Designing a minibinder against an oyster Cerebellin-3-like protein

The target is Cerebellin-3-like, from Ostreidae, possibly a single domain of it: MYIKYKSVTAACLDLGFAKKACNAGSYTEKRIVAFDVRPTNDVNNLATNGRVVFGTVDLNEAKGYNPSNGIFTAPASGVYVFDWTTMTQVGKSAYTSLVVNGKRKSWNHCNPIGSKTYVTCSKMTVVKLKQGDKVWIGVFSGPAYIYHHYTSFSGYKL

The starting binder is: NKFSDAELDELARVLRKNAEHLSVDVLVKLHQVVKKNAGKSAKADALLMEIVDVLDQKDDGDAGATPAANQEMEALMAEVMRRNQ

Co-folded model of the target and the binder:
């Protein structure tokens, strides 16, 4: 029994090499996939199922993150690490989750009730993705109120 | 029309009774219902956190969920909401 690929490039990409390296026959160029993004503005009254858009890009290697809509699309199959941090507005909550192809995973329960100042809440999640899988930060129990300072979303492929 | 402490205790009891046998969708609905209707209280905050603790333990979503558990929680939510119209 053997595995049949439509092309040598297809087999090379399935092994996790960058397209340029696959086309040139070089195996020393791993495709770097990494992003680090922040909200441009405060998030106010974002309803249940609303997507948090991190409109300010500090890093977007392989351009998997779309700052216009807040969706990361995996440029390659592999294991990814995602981390997001929210700071709620004073006296407000933000209940967010990682969403992978519409399915909620990993829960960030940010409720600073009783706090006299801003509180940051962080969650890290490791997930296996296929090329083309879509990932975003969603509100699972709204409304959410997020202060844009100290709030971030980051991810990278191992 | 805020949920009473006794009603929050009822919801917490059914949550604990059923735990991993509740689906993600029912747990998220419960969280939304409590957040919207419970007002500010220590019991409400504790229940919201307990719901997410159960969610966090459900690595693959609904593997252990049962219709009976979901029906019991959904019925209680509807009953408590009806009392507080």
């Amino acid at each position: 029994m053997y595995i049949k690929y439509k092309s040598v490039t297809a087999a090379c990409l399935d092994l996790g090499f960058a397209k340029k390296a696959c086309n040139a026959g070089s195996y020393t160029e791993k495709r770097i996939v990494a992003f680090d993004v922040r909200p441009t503005n405060d998030v106010n009254n974002l309803a249940t199922n609303g997507r948090v858009v991190f409109g300010t890009v500090d890093l977007n290697e392989a351009k998997g993150y779309n700052p216009s809509n807040g969706i990361f699309t995996a440029p390659a199959s592999g294991v990814y690490v995602f981390d997001w941090t929210t700071m709620t507005q004073v006296g407000k909550s933000a209940y967010t989750s990682l969403v992978v192809n519409g399915k909620r995973k990993s829960w960030n329960h940010c409720n600073p009730i009783g706090s006299k100042t801003y509180v940051t809440c962080s969650k890290m999640t490791v997930v296996k993705l296929k090329q083309g899988d879509k990932v975003w930060i969603g509100v699972f129990s709204g409304p959410a109120y997020i202060y844009h300072h100290y709030t971030s979303f980051s991810g990278y492929k191992l | 029309n805020k949920f009473s402490d006794a009603e929050l205790d009822e919801l917490a009891r059914v949550l604990r009774k059923n735990a991993e046998h509740l689906s993600v969708d029912v747990l998220v609905k419960l969280h939304q219902v409590v957040k919207k209707n419970a007002g500010k209280s220590a019991k409400a905050d504790a229940l919201l956190m307990e719901i997410v603790d159960v969610l966090d333990q459900k690595d693959d979503g609904d593997a252990g969920a049962t219709p009976a558990a979901n029906q019991e929680m959904e019925a209680l939510m509807a009953e408590v909401m009806r009392r507080n119209q």

All structures and binding effects here are computational predictions, not laboratory measurements.

Q: True or false: the binder's H31S+L55M variant is predicted to bind less tightly than the starting design.

A: True, by a large margin. Originally, H31 in helix 2 nestles against target Y95, F140 and S141 and hydrogen-bonds to H109 and S141, while L55 in helix 3 rests on target W107. The variant cannot be placed reliably on the target. Serine may be too small to replace the histidine ring, but either mutation could be responsible.

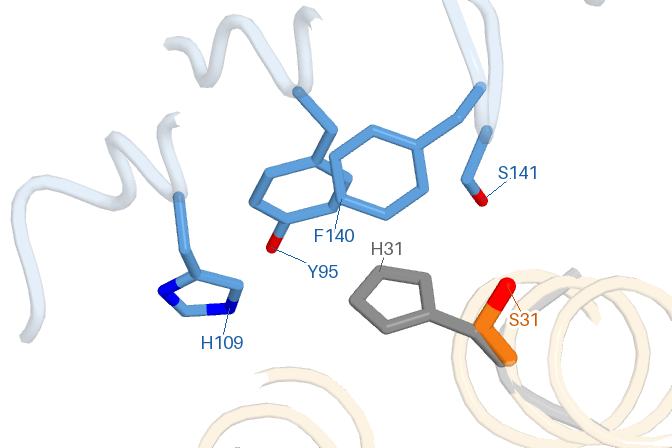
H31S beside target Y95, H109, F140 and S141, with the old side chain gray, the new one orange and target residues blue. Here and below, any dashes link polar atoms that lie close in one sampled model; some don't hold up in repeat predictions, and the text doesn't count them.

Q: Is A42R+D56N a predicted gain or loss for binding?

A: Seemingly a gain, and it becomes the running best. Both sit in helix 3. R42 grazes target I113, where alanine made no lasting contact. D56 formed a salt bridge with target K123; neutral N56 instead lies against target W107 and hydrogen-bonds to its backbone. Binder V52 also gains contact with W107, and D45 a hydrogen bond to target H109. A closer fit around the tryptophan may outweigh the lost charge pair, though neither mutation is tested alone.

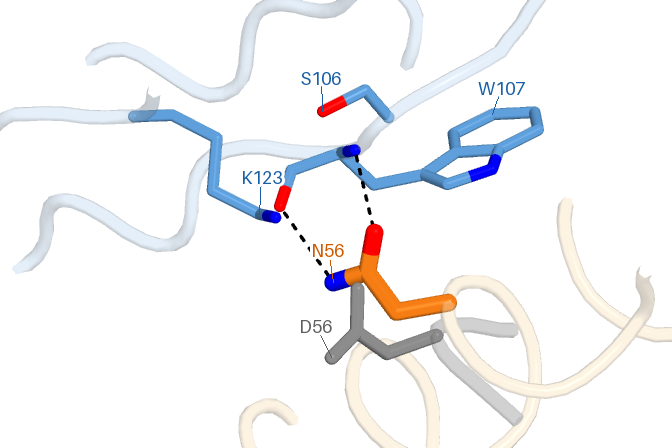
D56N with target S106, W107 and K123.

Q: Compared with the running best, does L48M improve predicted binding?

A: No, it declines sharply. Leucine and methionine at this helix 3 position both just brush target Y95, H109 and N111. Elsewhere, binder K35 loses contact with target S141, and D45 its hydrogen bond to target H109. Leucine's branched shape may help position its neighbors, but its own contacts do not explain so large a drop.

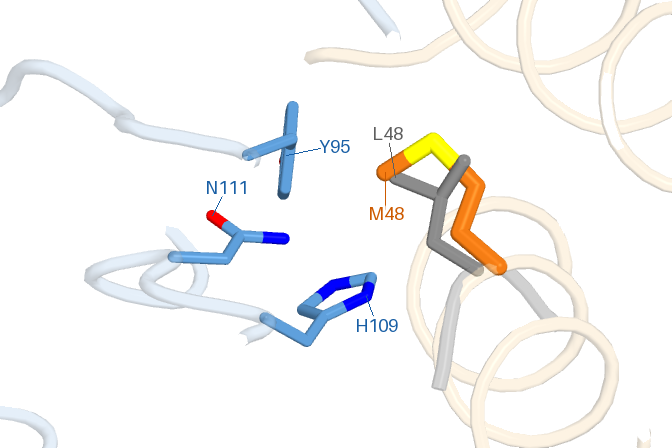
L48M with target Y95, H109 and N111.

Q: Is S41W+L48M a neutral change for predicted binding?

A: No, it is strongly detrimental. The binder's loop residue S41 skims target I113, whereas tryptophan finds no consistent partner. M48 still brushes target Y95 and H109 but no longer N111. L48M already causes a large drop alone, so the tryptophan evidently offers no rescue.

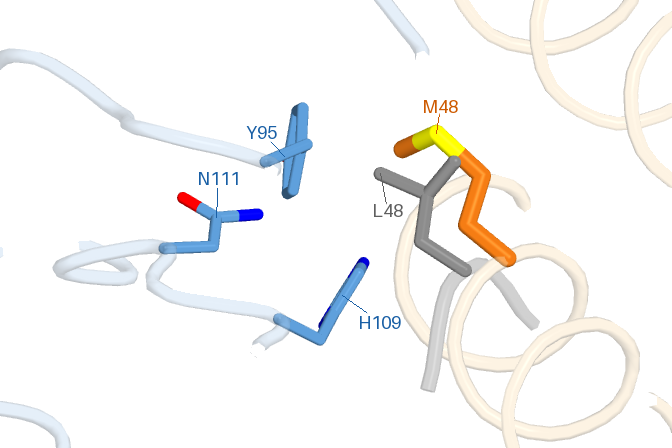
L48M shown among target Y95, H109 and N111.

Q: Which tag fits the prediction for K35H: better, worse or tie?

A: Better, and it is carried forward. In helix 2, lysine lay against target Y95 and S141 and hydrogen-bonded to the G142 backbone. Histidine keeps that bond and the Y95 contact, settles against G142, and adds hydrogen bonds to target S93 and S141. A compact ring that can both donate and accept hydrogen bonds seems to suit this serine-lined patch.

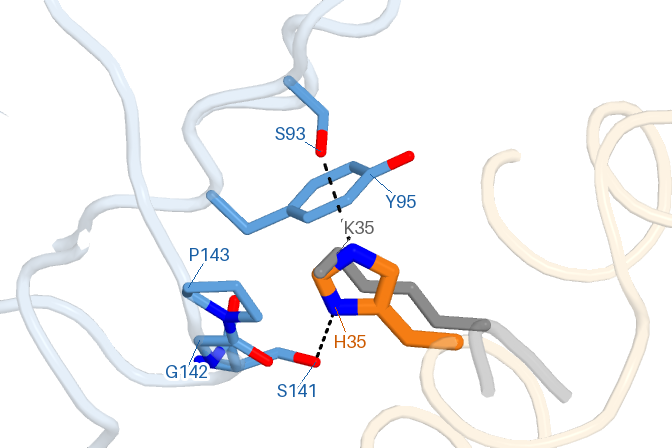
K35H with target S93, Y95, S141, G142 and P143.

Q: Is predicted binding gained or reduced with V28Y?

A: Reduced. Valine in helix 2 leans on target W107. Tyrosine keeps that contact and reaches target R104 and F140, hydrogen-bonding to R104 and the F140 backbone. However, binder H31 and Q32 lose their hold on target S141, even as H35 presses closer to it. The bulky ring may win its contacts by shifting the helix.

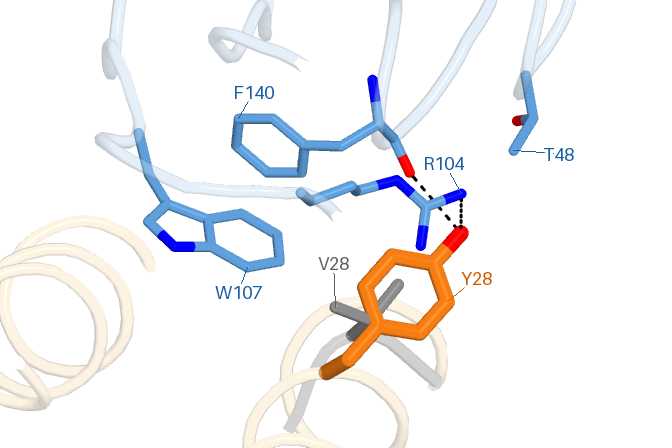
V28Y with target T48, R104, W107 and F140.

Q: True or false: H35A is predicted to bind less tightly than the running best.

A: True. Alanine only grazes target Y95 and S141, giving up histidine's hydrogen bonds to S93, S141 and G142. A methyl group has neither the reach nor the polar atoms this patch appears to favor.

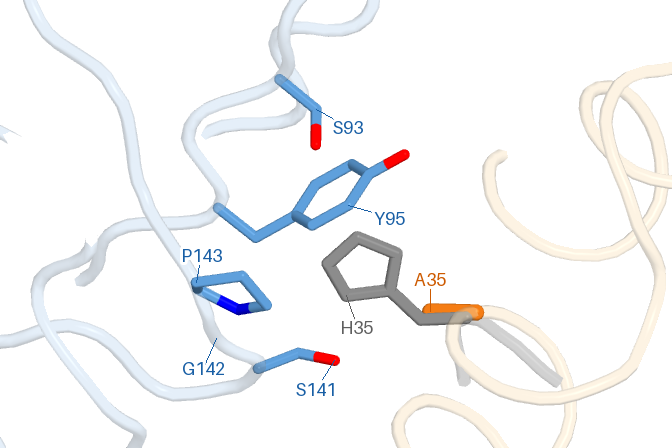
H35A with target S93, Y95, S141, G142 and P143.

Q: Would you call K40E+R42M a predicted gain or loss?

A: Seemingly neither, so the running best stays. The binder's loop residue K40 hydrogen-bonds to the backbone of target G91, which glutamate merely skims. M42 makes a hydrophobic contact with target I113, where arginine has no lasting partner in the running best. The effects may cancel, or both may be small.

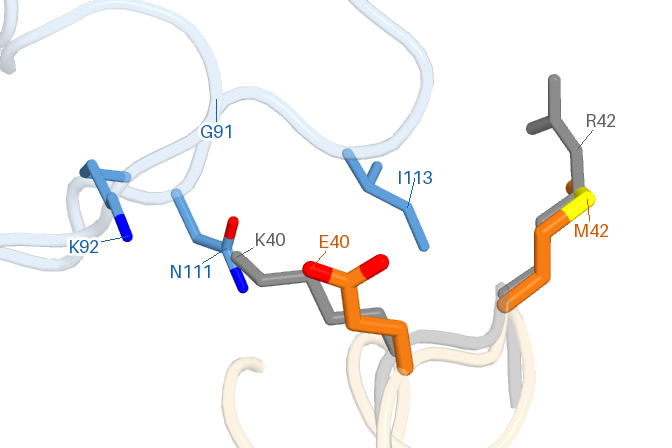
K40E+R42M with target G91, K92, N111 and I113.

Q: Does D45S improve predicted binding over the running best?

A: No, it is on a par and is not kept. Serine in helix 3 retains aspartate's contact with target I113 but drops the hydrogen bond to target N111. That bond seems dispensable, perhaps because water can satisfy the same groups.

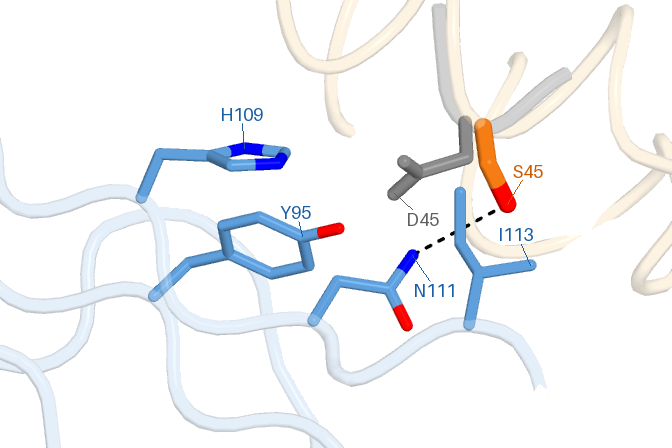
D45S with target Y95, H109, N111 and I113.

Q: Is S41G neutral as far as predicted binding goes?

A: Yes, and the running best is unchanged. Glycine, like serine, only skirts target I113, so the hydroxyl in this binder loop appears to contribute little.

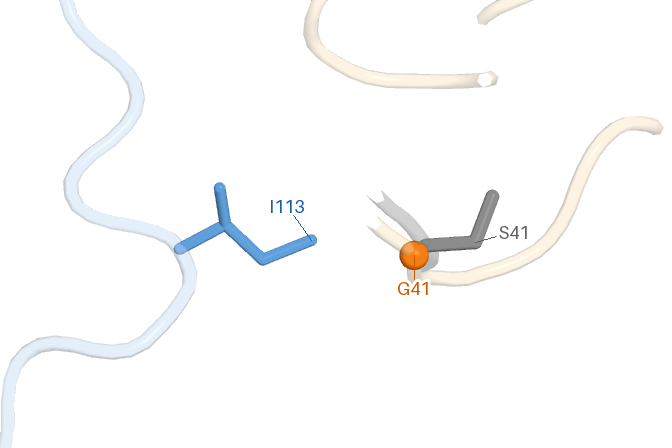
S41G with target I113.

Q: Is Q32H+V52I predicted to be better, worse or a tie?

A: Much worse. Q32 in helix 2 hydrogen-bonds to the backbone of target F140 and touches S141, while V52 in helix 3 fits against target W107 and H109. No dependable bound arrangement emerges for the variant. Histidine may miss glutamine's bond, or isoleucine may crowd the rings; the pair cannot tell us which.

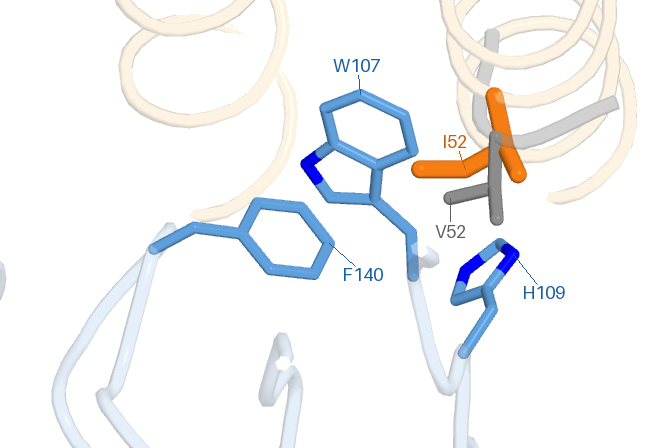
V52I with target W107, H109 and F140.

Q: Does H35N+D60S gain or lose predicted binding?

A: Neither; it is about unchanged and is not adopted. Asparagine misses the bond to target S93 but preserves the Y95 contact and hydrogen bonds to S141 and the G142 backbone. Binder position 60, in a loop, stays clear of the target either way. An amide seems able to do much of histidine's job.

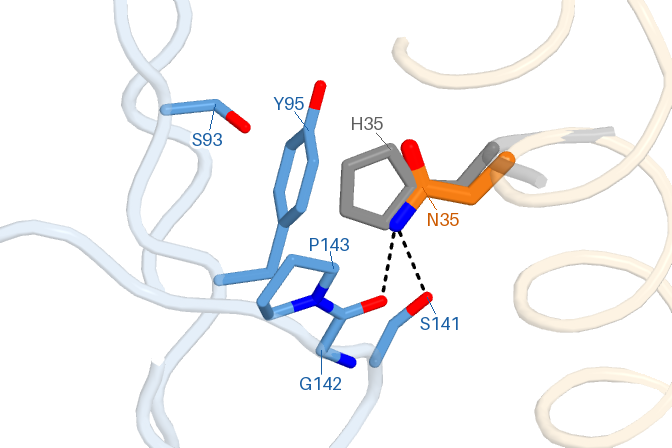
H35N with target S93, Y95, S141, G142 and P143.

Q: True or false: L48F+M49E is expected to bind less tightly than the running best.

A: True, far less. F48 presses on target H109, while E49 only grazes H109 and I113, losing methionine's firmer contact with H109. Further along helix 3, V52 and N56 let go of target W107, and N56 hydrogen-bonds to target K123 instead. The larger ring or the new negative charge may pull the helix off the tryptophan.

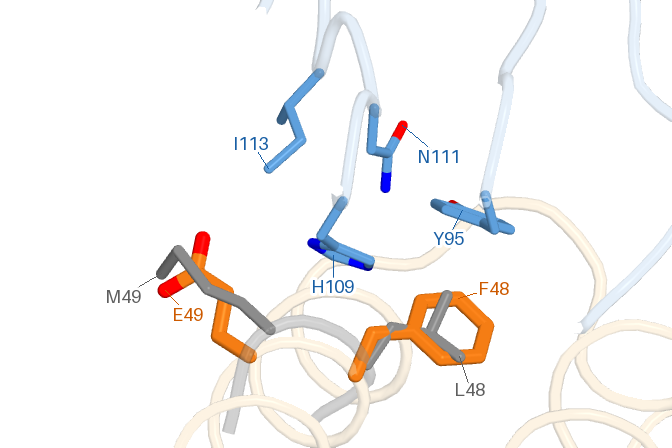
L48F+M49E with target Y95, H109, N111 and I113.

Q: In the prediction, is H31M+K40F a gain or a loss?

A: Seemingly a large loss. Methionine cannot reproduce H31's hydrogen bond to target S141, nor phenylalanine K40's bond to the target G91 backbone, and the variant has no trustworthy placement. K40 was replaced earlier without net harm, which points tentatively to position 31.

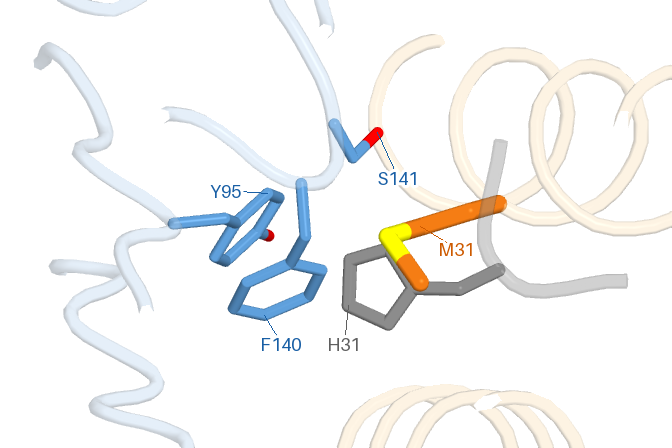
H31M with target Y95, F140 and S141.

Q: Does V28T+L48I improve on the running best's predicted binding?

A: No, it falls steeply. Threonine, valine-sized but polar, leaves target W107 and just brushes R104 and F140. I48 sits more firmly on target Y95 and H109 than leucine did, yet binder H35 loses its hydrogen bonds to the target's S141 and G142 backbone. Either mutation could be unseating helix 2.

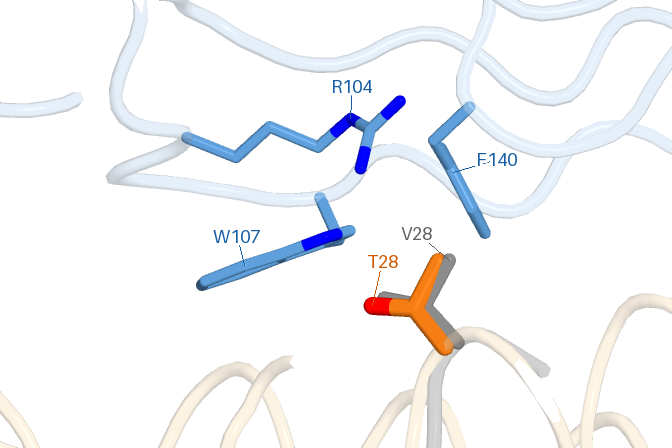
V28T with target R104, W107 and F140.

Q: Is H31F+H35T a neutral change in the prediction?

A: No, it is very detrimental. F31 contacts target Y95, H109, F140 and S141 but cannot hydrogen-bond. T35 keeps the Y95 contact and a bond to target S141, while losing S93 and G142. Filling the space seems insufficient without the polar links, though the mutations' shares are unknown.

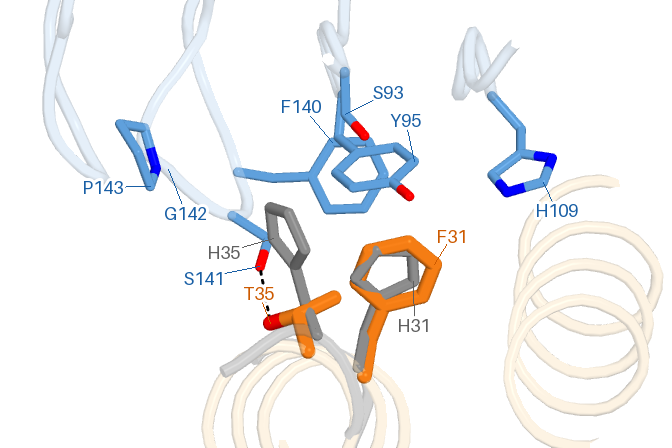
H31F+H35T with target S93, Y95, H109, F140, S141, G142 and P143.

Q: How would you tag the prediction for M49K+M81L: better, worse or tie?

A: Better, and it becomes the running best. K49 lies against target H109 as methionine did, plausibly through the hydrocarbon part of its long side chain. Position 81, in helix 4, has no regular target contact before or after. The contacts do not explain the gain, and neither mutation can be credited alone.

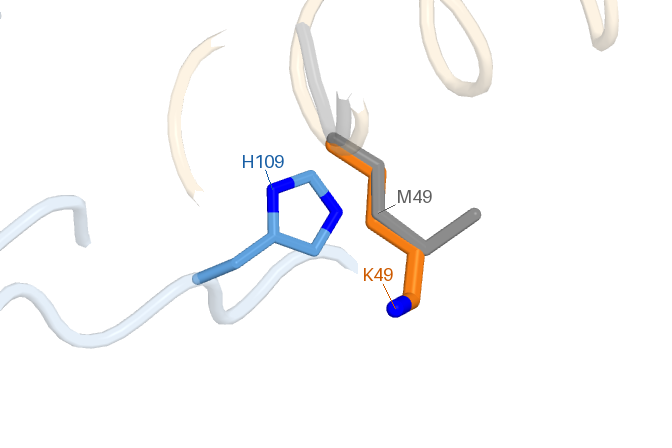
M49K with target H109.

Q: Is predicted binding gained or reduced with H31L+N56Q?

A: Greatly reduced. Leucine lacks H31's ring and its ability to hydrogen-bond to target S141. Glutamine is longer than N56 and may fit poorly against the backbone of target W107. The variant's position on the target is too uncertain to confirm either explanation.

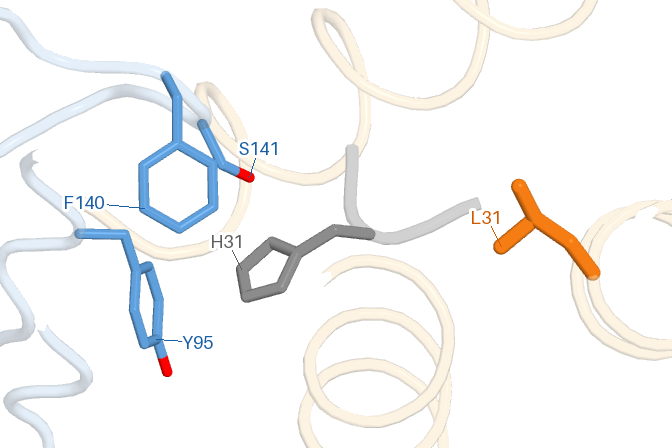
H31L with target Y95, F140 and S141, with the variant overlaid on the earlier design's pose.

The best design overall carries K35H+A42R+M49K+D56N+M81L. It is predicted to bind far better than the start, with a confidently modelled interface.

Its sequence is: NKFSDAELDELARVLRKNAEHLSVDVLVKLHQVVHKNAGKSRKADALLKEIVDVLNQKDDGDAGATPAANQEMEALMAEVLRRNQ

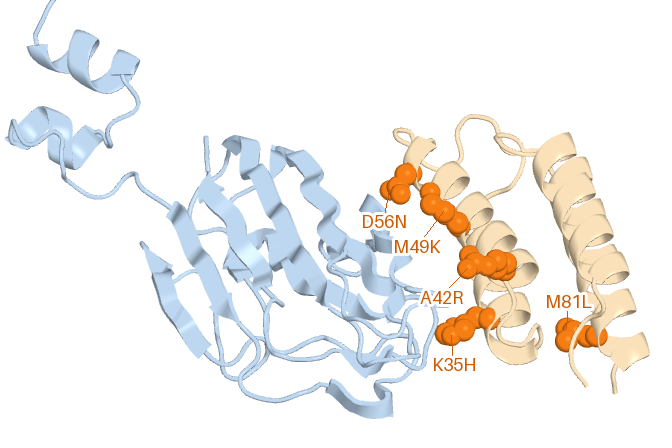
The whole final complex, with the target pale blue, the binder pale orange and side chains that differ from the start as orange spheres.

Q: What does this target want from a binder?

A: The predictions favor a snug, mostly hydrophobic fit around target W107, supplied by binder V24, V28, V52 and L55, with neutral N56 bonding to its backbone. Target H109 is met by V52 and a long side chain at binder position 49, methionine or lysine.

Around target Y95 and F140 to G142, the predictions favor polar side chains that both nestle and hydrogen-bond: binder H31, Q32 and H35. Histidine beats lysine and alanine at 35, and asparagine appears to be a workable substitute. The binder's edge positions are more forgiving, with E40, G41, M42 and S45 all appearing in candidates that tie.

The predictions argue against tyrosine at binder position 28 and against replacing H31 or L48. Every candidate altering either residue fares far worse, although only L48M is tested alone. Extra contacts at one position are no sure predicted gain, especially when neighboring residues lose theirs.